# Editing a nanobody against an archaeal PIN domain protein

The target was a PIN domain-containing protein from Archaea. The modelled site lay mostly on two helical stretches, with neighbouring loops, and mixed hydrophobic and charged side chains.

Target sequence: MSDNIFDSSAIINCIKAGKADKLLGQYTIELTKFEIGNYIWKRRSGLTEEECLKILRSILVLIESMNLLQVNFEEVMMIALKENITFYDASYLQAAIQYKLKLVTDDLKLYGVACKYVKSLRSLNL

Starting nanobody: QVQLVESGGGLVQAGDSLRLSCAASGRTSSISAVAWFRQAPGKEREFVAAIRRSDGGTYYADSVRGRFTISKDNAKNTVNLRMNSLKSEDTAIYYCAAMTSREDVGVDLSVLFDYWGQGTQVTVSS

Predicted structure:
């Protein structure tokens, strides 16, 4: 069994590619819920309220099948400053380091930085 | 277009074993994974276990790892949850849910656990 932490970009792309089953029992952090909510909100043009809620509920059920990890906020900040990445991106990387997990991300900047610290993958390569 | 029926729940003593079954009917070829969730009184629903169709991979919540085993019986088109060493905290309604592939809705995201059973009660008395 592969032990991977996924950021929101990788979760979204796994879903789009019909690979949502790759997420079962894997890892993410609470921030993912907010990022996915915002992703849906940004794309609200052409959707009804009911459609937005249905999509959100479905993805939240999927996240229930995943394991949510805590981050060390001081270590997140140190990574973000050192690598000049957002606090949000650094949160995923800090969790990967702390829990000794591979990071799956489709954010190219995060991918490039994370490879210095942990094994990193793109969702395409799952 | 998929129907799921759980069976095998009941009242048992702590330490006992119990076997739940999830029978799938309808367009079952579209199922990519089957999962068990549970909901205890006054608590949020939680993931229990899942089995992926493509490779038979199994995944478990930490609270049940080592005690519960998920398996499939292709001849009977069922997914089973064998629950050993039951504890009072395992008392819950257990739901079977199926993950299927479908076209994305609006934001290019698919709905993942589309089909749910009615649930079966498991009560573990101490």
């Amino acid at each position: 069994m592969s032990d991977n932490i996924f950021d929101s970009s990788a979760i979204i792309n796994c879903i789009k590619a019909g690979k949502a089953d790759k997420l079962l029992g894997q890892y993410t952090i609470e921030l993912t819920k907010f990022e996915i909510g915002n992703y849906i909100w940004k794309r609200r043009s052409g959707l009804t309220e009911e459609e937005c809620l249905k999509i959100l509920r479905s993805i939240l059920v999927l996240i229930e099948s995943m394991n949510l990890l805590q981050v060390n906020f001081e270590e997140v900040m140190m990574i973000a400053l050192k690598e000049n990445i957002t606090f949000y991106d650094a949160s995923y990387l800090q969790a990967a380091i702390q829990y000794k997990l591979k990071l799956v991300t489709d954010d190219l900047k995060l991918y490039g930085v994370a490879c210095k610290y942990v094994k990193s993958l793109r969702s395409l390569n799952l | 277009q998929v129907q799921l029926v759980e069976s095998g729940g009941g009242l048992v003593q702590a330490g006992d074993s119990l076997r739940l079954s999830c029978a799938a009917s309808g367009r079952t070829s579209s199922i990519s994974a089957v999962a068990w969730f549970r909901q205890a009184p006054g608590k949020e629903r939680e993931f229990v276990a899942a089995i992926r169709r493509s490779d038979g991979g199994t995944y478990y919540a930490d609270s049940v790892r080592g005690r519960f085993t998920i398996s499939k019986d292709n001849a009977k088109n069922t997914v089973n949850l064998r629950m050993n060493s039951l504890k009072s905290e395992d008392t819950a309604i257990y739901y079977c849910a199926a993950m299927t592939s479908r076209e994305d809705v609006g934001v290019d995201l698919s709905v993942l656990f589309d089909y749910w059973g009615q649930g079966t009660q498991v009560t573990v008395s101490s």

All structures and binding outcomes here were computed, and none was measured. Numbering runs sequentially along each chain, without an antibody numbering scheme. Each round edited the baseline, the best design up to that point.

## Round 1

Serine 110, in the binder's CDR3 loop, was changed to valine. The starting design had no reliable pose, so the serine's contacts were unknown. Predicted affinity fell. The variant also lacked a dependable pose, leaving no structural explanation.

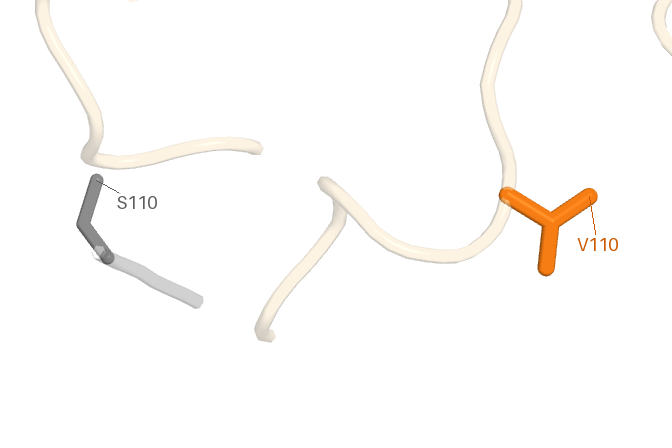
Serine 110 to valine, with no target residue near enough to draw; close-ups show old side chains in gray, new ones in orange and target residues in blue. Throughout, dashed lines are the polar contacts of just the one model drawn; the discussion ignores those that don't recur across predictions.

## Round 2

In CDR2, tyrosine 59, whose contacts were likewise unknown, became leucine. This came out behind in the prediction. The pose remained uncertain, though losing the aromatic ring may have mattered.

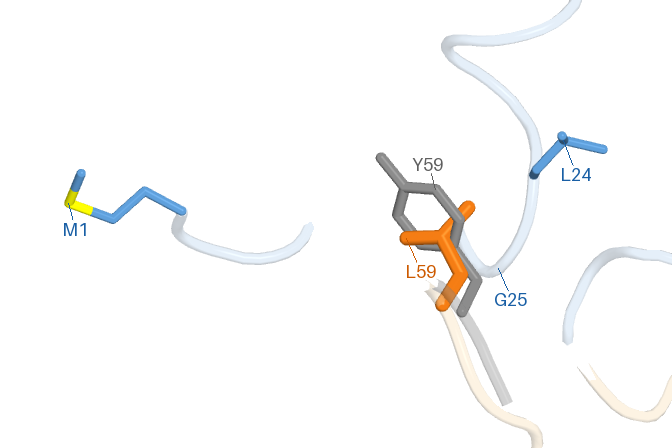
Tyrosine 59 to leucine, beside target Met1, Leu24 and Gly25.

## Round 3

Next came tyrosine 59 to phenylalanine, again on the starting design. Predicted affinity rose, and this became the baseline. A credible pose emerged, with Phe59 against target Leu24 and Gly25. Phenylalanine is tyrosine without the hydroxyl, so this patch probably suited a wholly nonpolar ring.

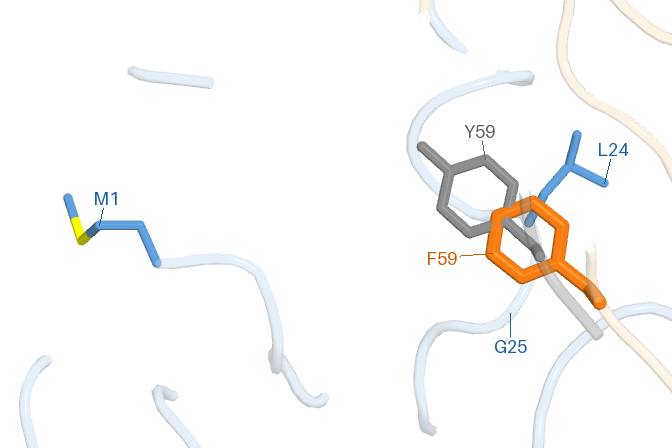
Tyrosine 59 to phenylalanine, beside target Met1, Leu24 and Gly25.

## Round 4

Aspartate 108 in CDR3, which grazed target Ile55, was changed to tryptophan. Predicted affinity was about the same, and the baseline stayed. The pose shifted, but Trp108 found no lasting contact, so its large ring apparently went unused.

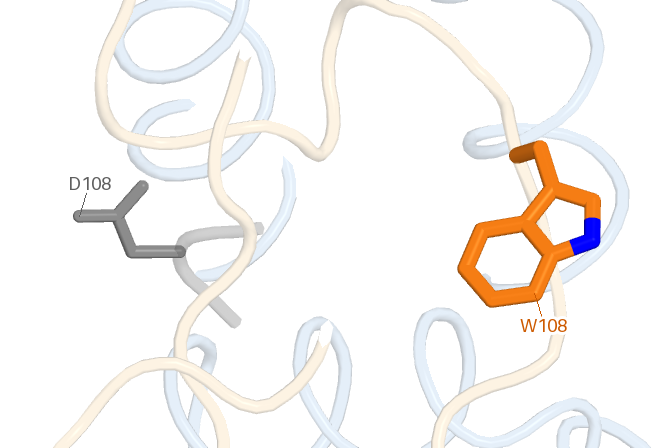
Aspartate 108 to tryptophan, with the old binder overlaid on the new pose and no target residue in range.

## Round 5

Phenylalanine 113 in CDR3 rested on target Val61 and was changed to isoleucine. The edit was predicted to be very harmful. No reliable pose survived, suggesting that a smaller, branched side chain could not replace the broad ring against this helix.

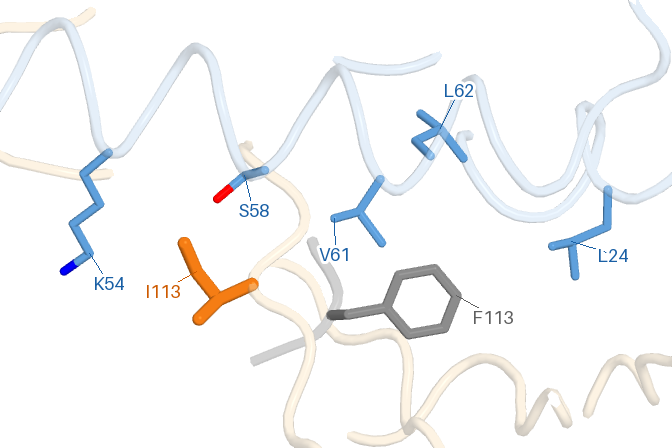
Phenylalanine 113 to isoleucine, near target Ser58, Val61 and Leu62.

## Round 6

Arginine 52 in CDR2 became tyrosine. The arginine had lain against target Asp21 and hydrogen-bonded to its backbone. Predicted affinity fell sharply, and the pose became uncertain. Tyrosine probably could not reproduce that bond, and it offered no positive charge beside the acidic residue.

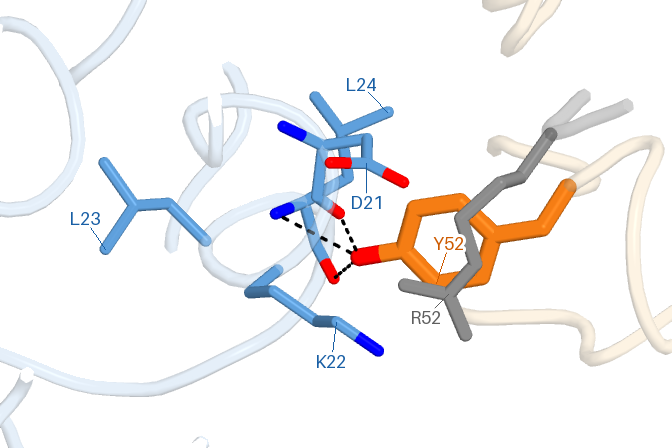
Arginine 52 to tyrosine, near target Asp21, Lys22, Leu23 and Leu24.

## Round 7

Serine 32 in CDR1, in slight contact with target Asp21, was changed to asparagine. The edit was predicted to be harmless but no help, and was not kept. Asn32 also just brushed Asp21. Binder Ser110 gained contact with target Lys54 and Ile55, and Leu112 with target Ser58, while Val111 left target Lys54, with no apparent net benefit.

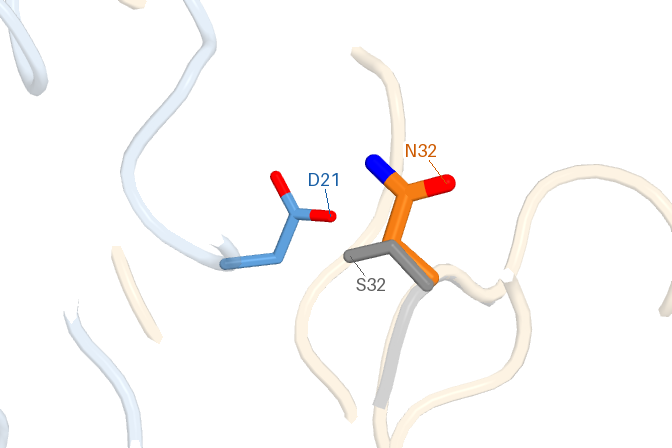
Serine 32 to asparagine, beside target Asp21.

## Round 8

Phenylalanine 59, which covered target Leu24 and Gly25, became serine. Predicted affinity was lower, and the pose was no longer dependable. A small polar side chain presumably left the patch uncovered, consistent with the preference for a nonpolar ring.

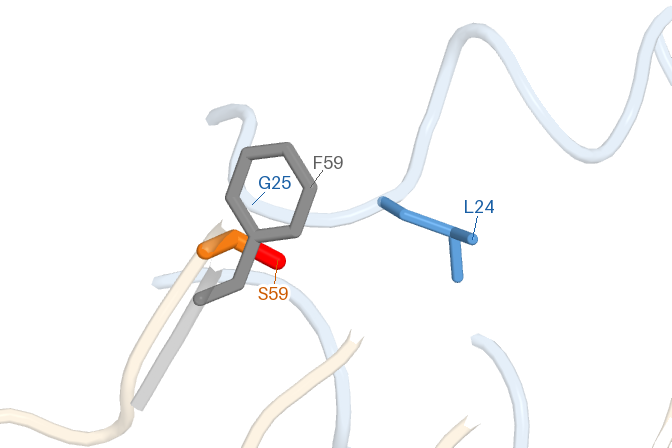
Phenylalanine 59 to serine, beside target Leu24 and Gly25.

## Round 9

Methionine 99 in CDR3 was changed to leucine. It had packed against target Ala20, Asp21 and Leu24. The variant came out far ahead in the prediction and became the baseline. Leu99 kept Ala20 and Asp21 but lost Leu24, while binder Phe113 gained target Leu62. The shorter, less flexible side chain may have let the loop seat better.

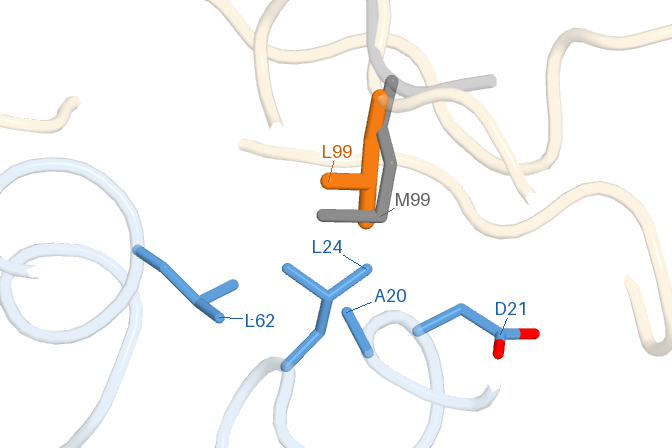
Methionine 99 to leucine, among target Ala20, Asp21, Leu24 and Leu62.

## Round 10

Leucine 109 in CDR3, lying on target Ile15 and Ile59, became tryptophan. Predicted affinity hardly moved, so the baseline stood. Trp109 reached target Ile12, Lys16, Tyr39, Ile55 and Ile59, and binder Leu112's backbone hydrogen-bonded to target Ser58. The extra contacts brought no evident gain, suggesting that bulk here mattered little.

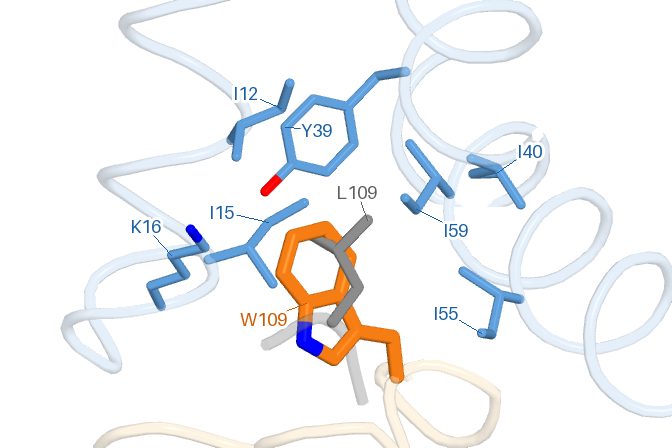
Leucine 109 to tryptophan, among target Ile12, Ile15, Lys16, Tyr39, Ile55 and Ile59.

## Round 11

Two CDR3 edits came together: glycine 106 to valine and serine 110 to tyrosine. The glycine had no stable contact, and the serine grazed target Ser58. The pair came out behind in the prediction. Val106 stayed off the target, and Tyr110 only brushed target Ile15. Either lost flexibility or added bulk could have been responsible.

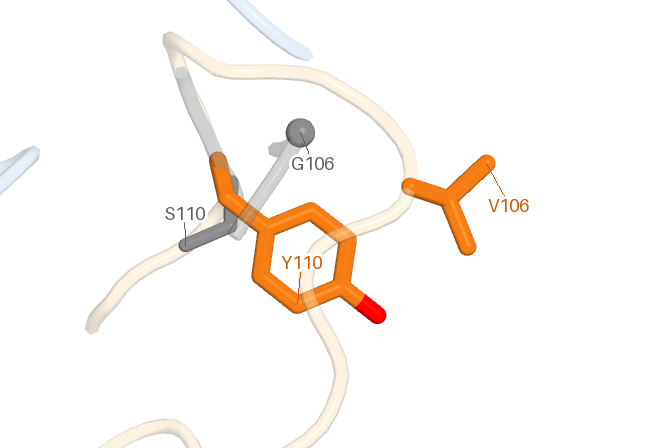
Glycine 106 to valine and serine 110 to tyrosine, with no target residue in range.

## Round 12

Serine 32 to alanine was paired with phenylalanine 59 to tyrosine. In this baseline, the serine sat against target Asp21 and the ring against Leu24 and Gly25. Predicted affinity fell. Ala32 had only slight contact with Asp21, while Tyr59 kept both partners. Round 3 made the restored hydroxyl a plausible cause, although alanine may have contributed.

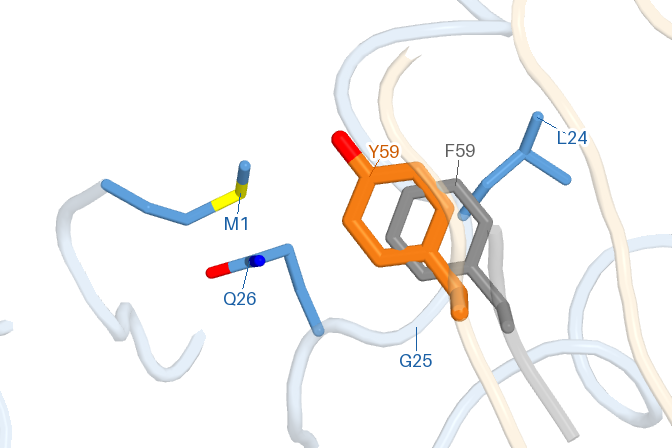
Phenylalanine 59 to tyrosine, beside target Met1, Leu24, Gly25 and Gln26.

## Round 13

Within CDR3, leucine 99 became aspartate and leucine 112 became tryptophan. The first had touched target Ala20 and Asp21, the second Ile15, Ile59 and Leu62. Predicted affinity was much lower, and no credible pose remained. Asp99 might have repelled Asp21, and Trp112 might have overfilled its hydrophobic space, but the effects could not be separated.

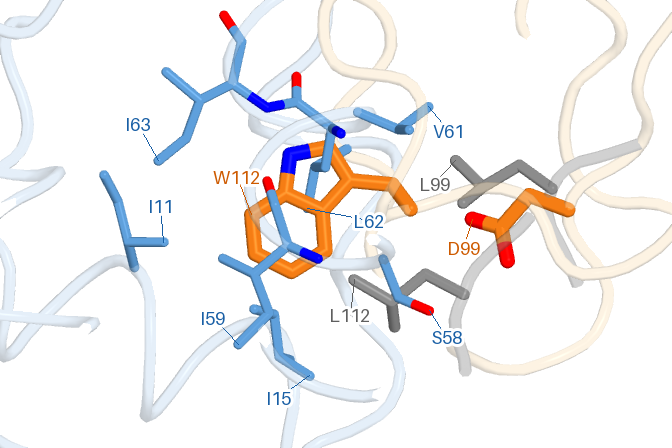
Leucine 112 to tryptophan and leucine 99 to aspartate, overlaid on the earlier pose near target Ile15, Ile59 and Leu62.

## Round 14

Serine 32 to leucine was combined with leucine 109 to serine. The serine had rested on target Asp21, the leucine on Ile15 and Ile59. Together they were predicted to be helpful, and both entered the baseline. Leu32 lightly touched target Gly18 and Asp21, and Ser109 grazed Ile15 and Lys16. Binder Val111 gained a backbone-to-backbone hydrogen bond with target Ile15, perhaps reflecting a better loop fit. This round alone could credit neither edit.

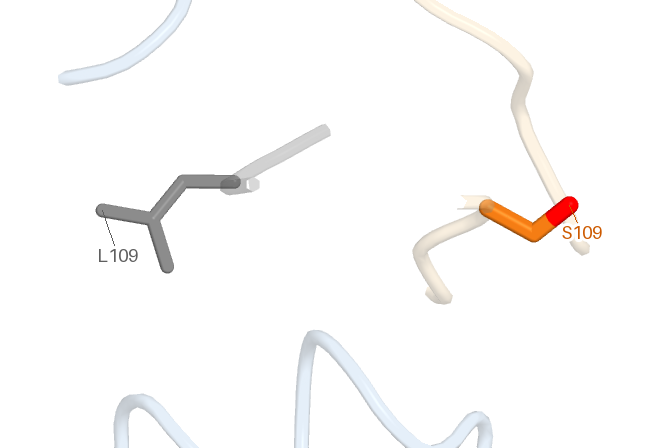
Leucine 109 to serine, with the old binder overlaid on the new pose and no target residue in range.

## Round 15

Leucine 32 to serine was paired with serine 110 to tyrosine. Leu32 had skimmed target Gly18 and Asp21, while Ser110 now packed against Ile15. The variant came out far behind in the prediction and lacked a reliable pose. Tyrosine may have crowded Ile15, though the reversal at 32 could also have counted.

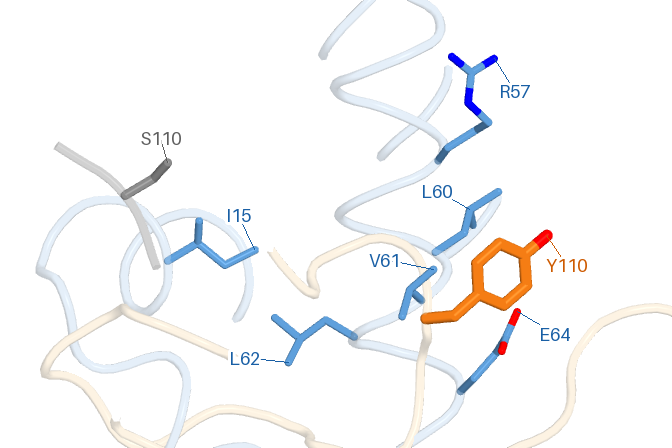
Serine 110 to tyrosine, overlaid on the earlier pose near target Ile15, Arg57, Val61 and Leu62.

## Round 16

Leucine 32 to serine was then made alone, replacing the side chain that brushed target Gly18 and Asp21. Predicted affinity fell. Ser32 packed against Asp21, binder Leu99 reached target Leu24, and binder Ser101 touched target Gly18 and hydrogen-bonded to its backbone. However, Val111 lost both its bond to target Ile15 and its contact with Ala20. Leu32 therefore seemed to help indirectly, by favoring that CDR3 arrangement. The steeper fall in round 15 also implicated Tyr110.

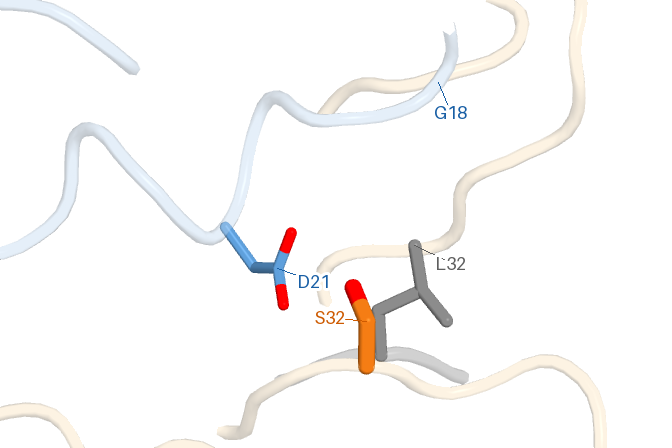
Leucine 32 to serine, beside target Gly18 and Asp21.

## The resulting design

The best design came from round 14 and carried Leu32, Phe59, Leu99 and Ser109. Its predicted affinity was much higher than the starting design's, and its modelled interface was moderately confident.

Final nanobody: QVQLVESGGGLVQAGDSLRLSCAASGRTSSILAVAWFRQAPGKEREFVAAIRRSDGGTFYADSVRGRFTISKDNAKNTVNLRMNSLKSEDTAIYYCAALTSREDVGVDSSVLFDYWGQGTQVTVSS

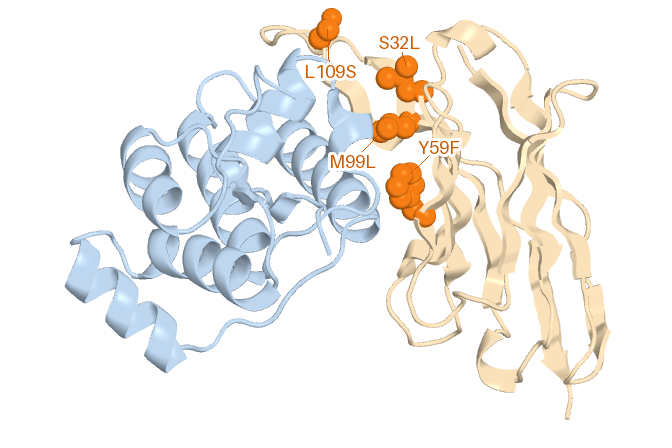
The whole final complex, with the target pale blue, the binder pale orange and side chains differing from the start as orange spheres.

## What this target wanted from a binder

The predictions favored a nonpolar aromatic ring at binder position 59 over target Leu24 and Gly25, leucine at 99 against Ala20 and Asp21, and arginine at 52 bonding to Asp21's backbone. They also favored Phe113 on target Val61 and Leu62, and leucine over serine at 32, at least alongside Ser109.

Binder Ser110, Val111 and Leu112 gathered around target Ile15, with Val111 supplying a backbone hydrogen bond. The framework residues Phe37, Phe47 and Trp116 covered target Val61, Glu64 and Ser65 between them, and Arg45 formed a salt bridge with Glu64, although none was tested by an edit.

The predictions argued against replacing Arg52 with tyrosine, shrinking the rings at 59 or 113, enlarging Ser110, and combining Asp99 with Trp112. Tryptophan at 108 or 109 offered no predicted gain, even where it touched more of the target.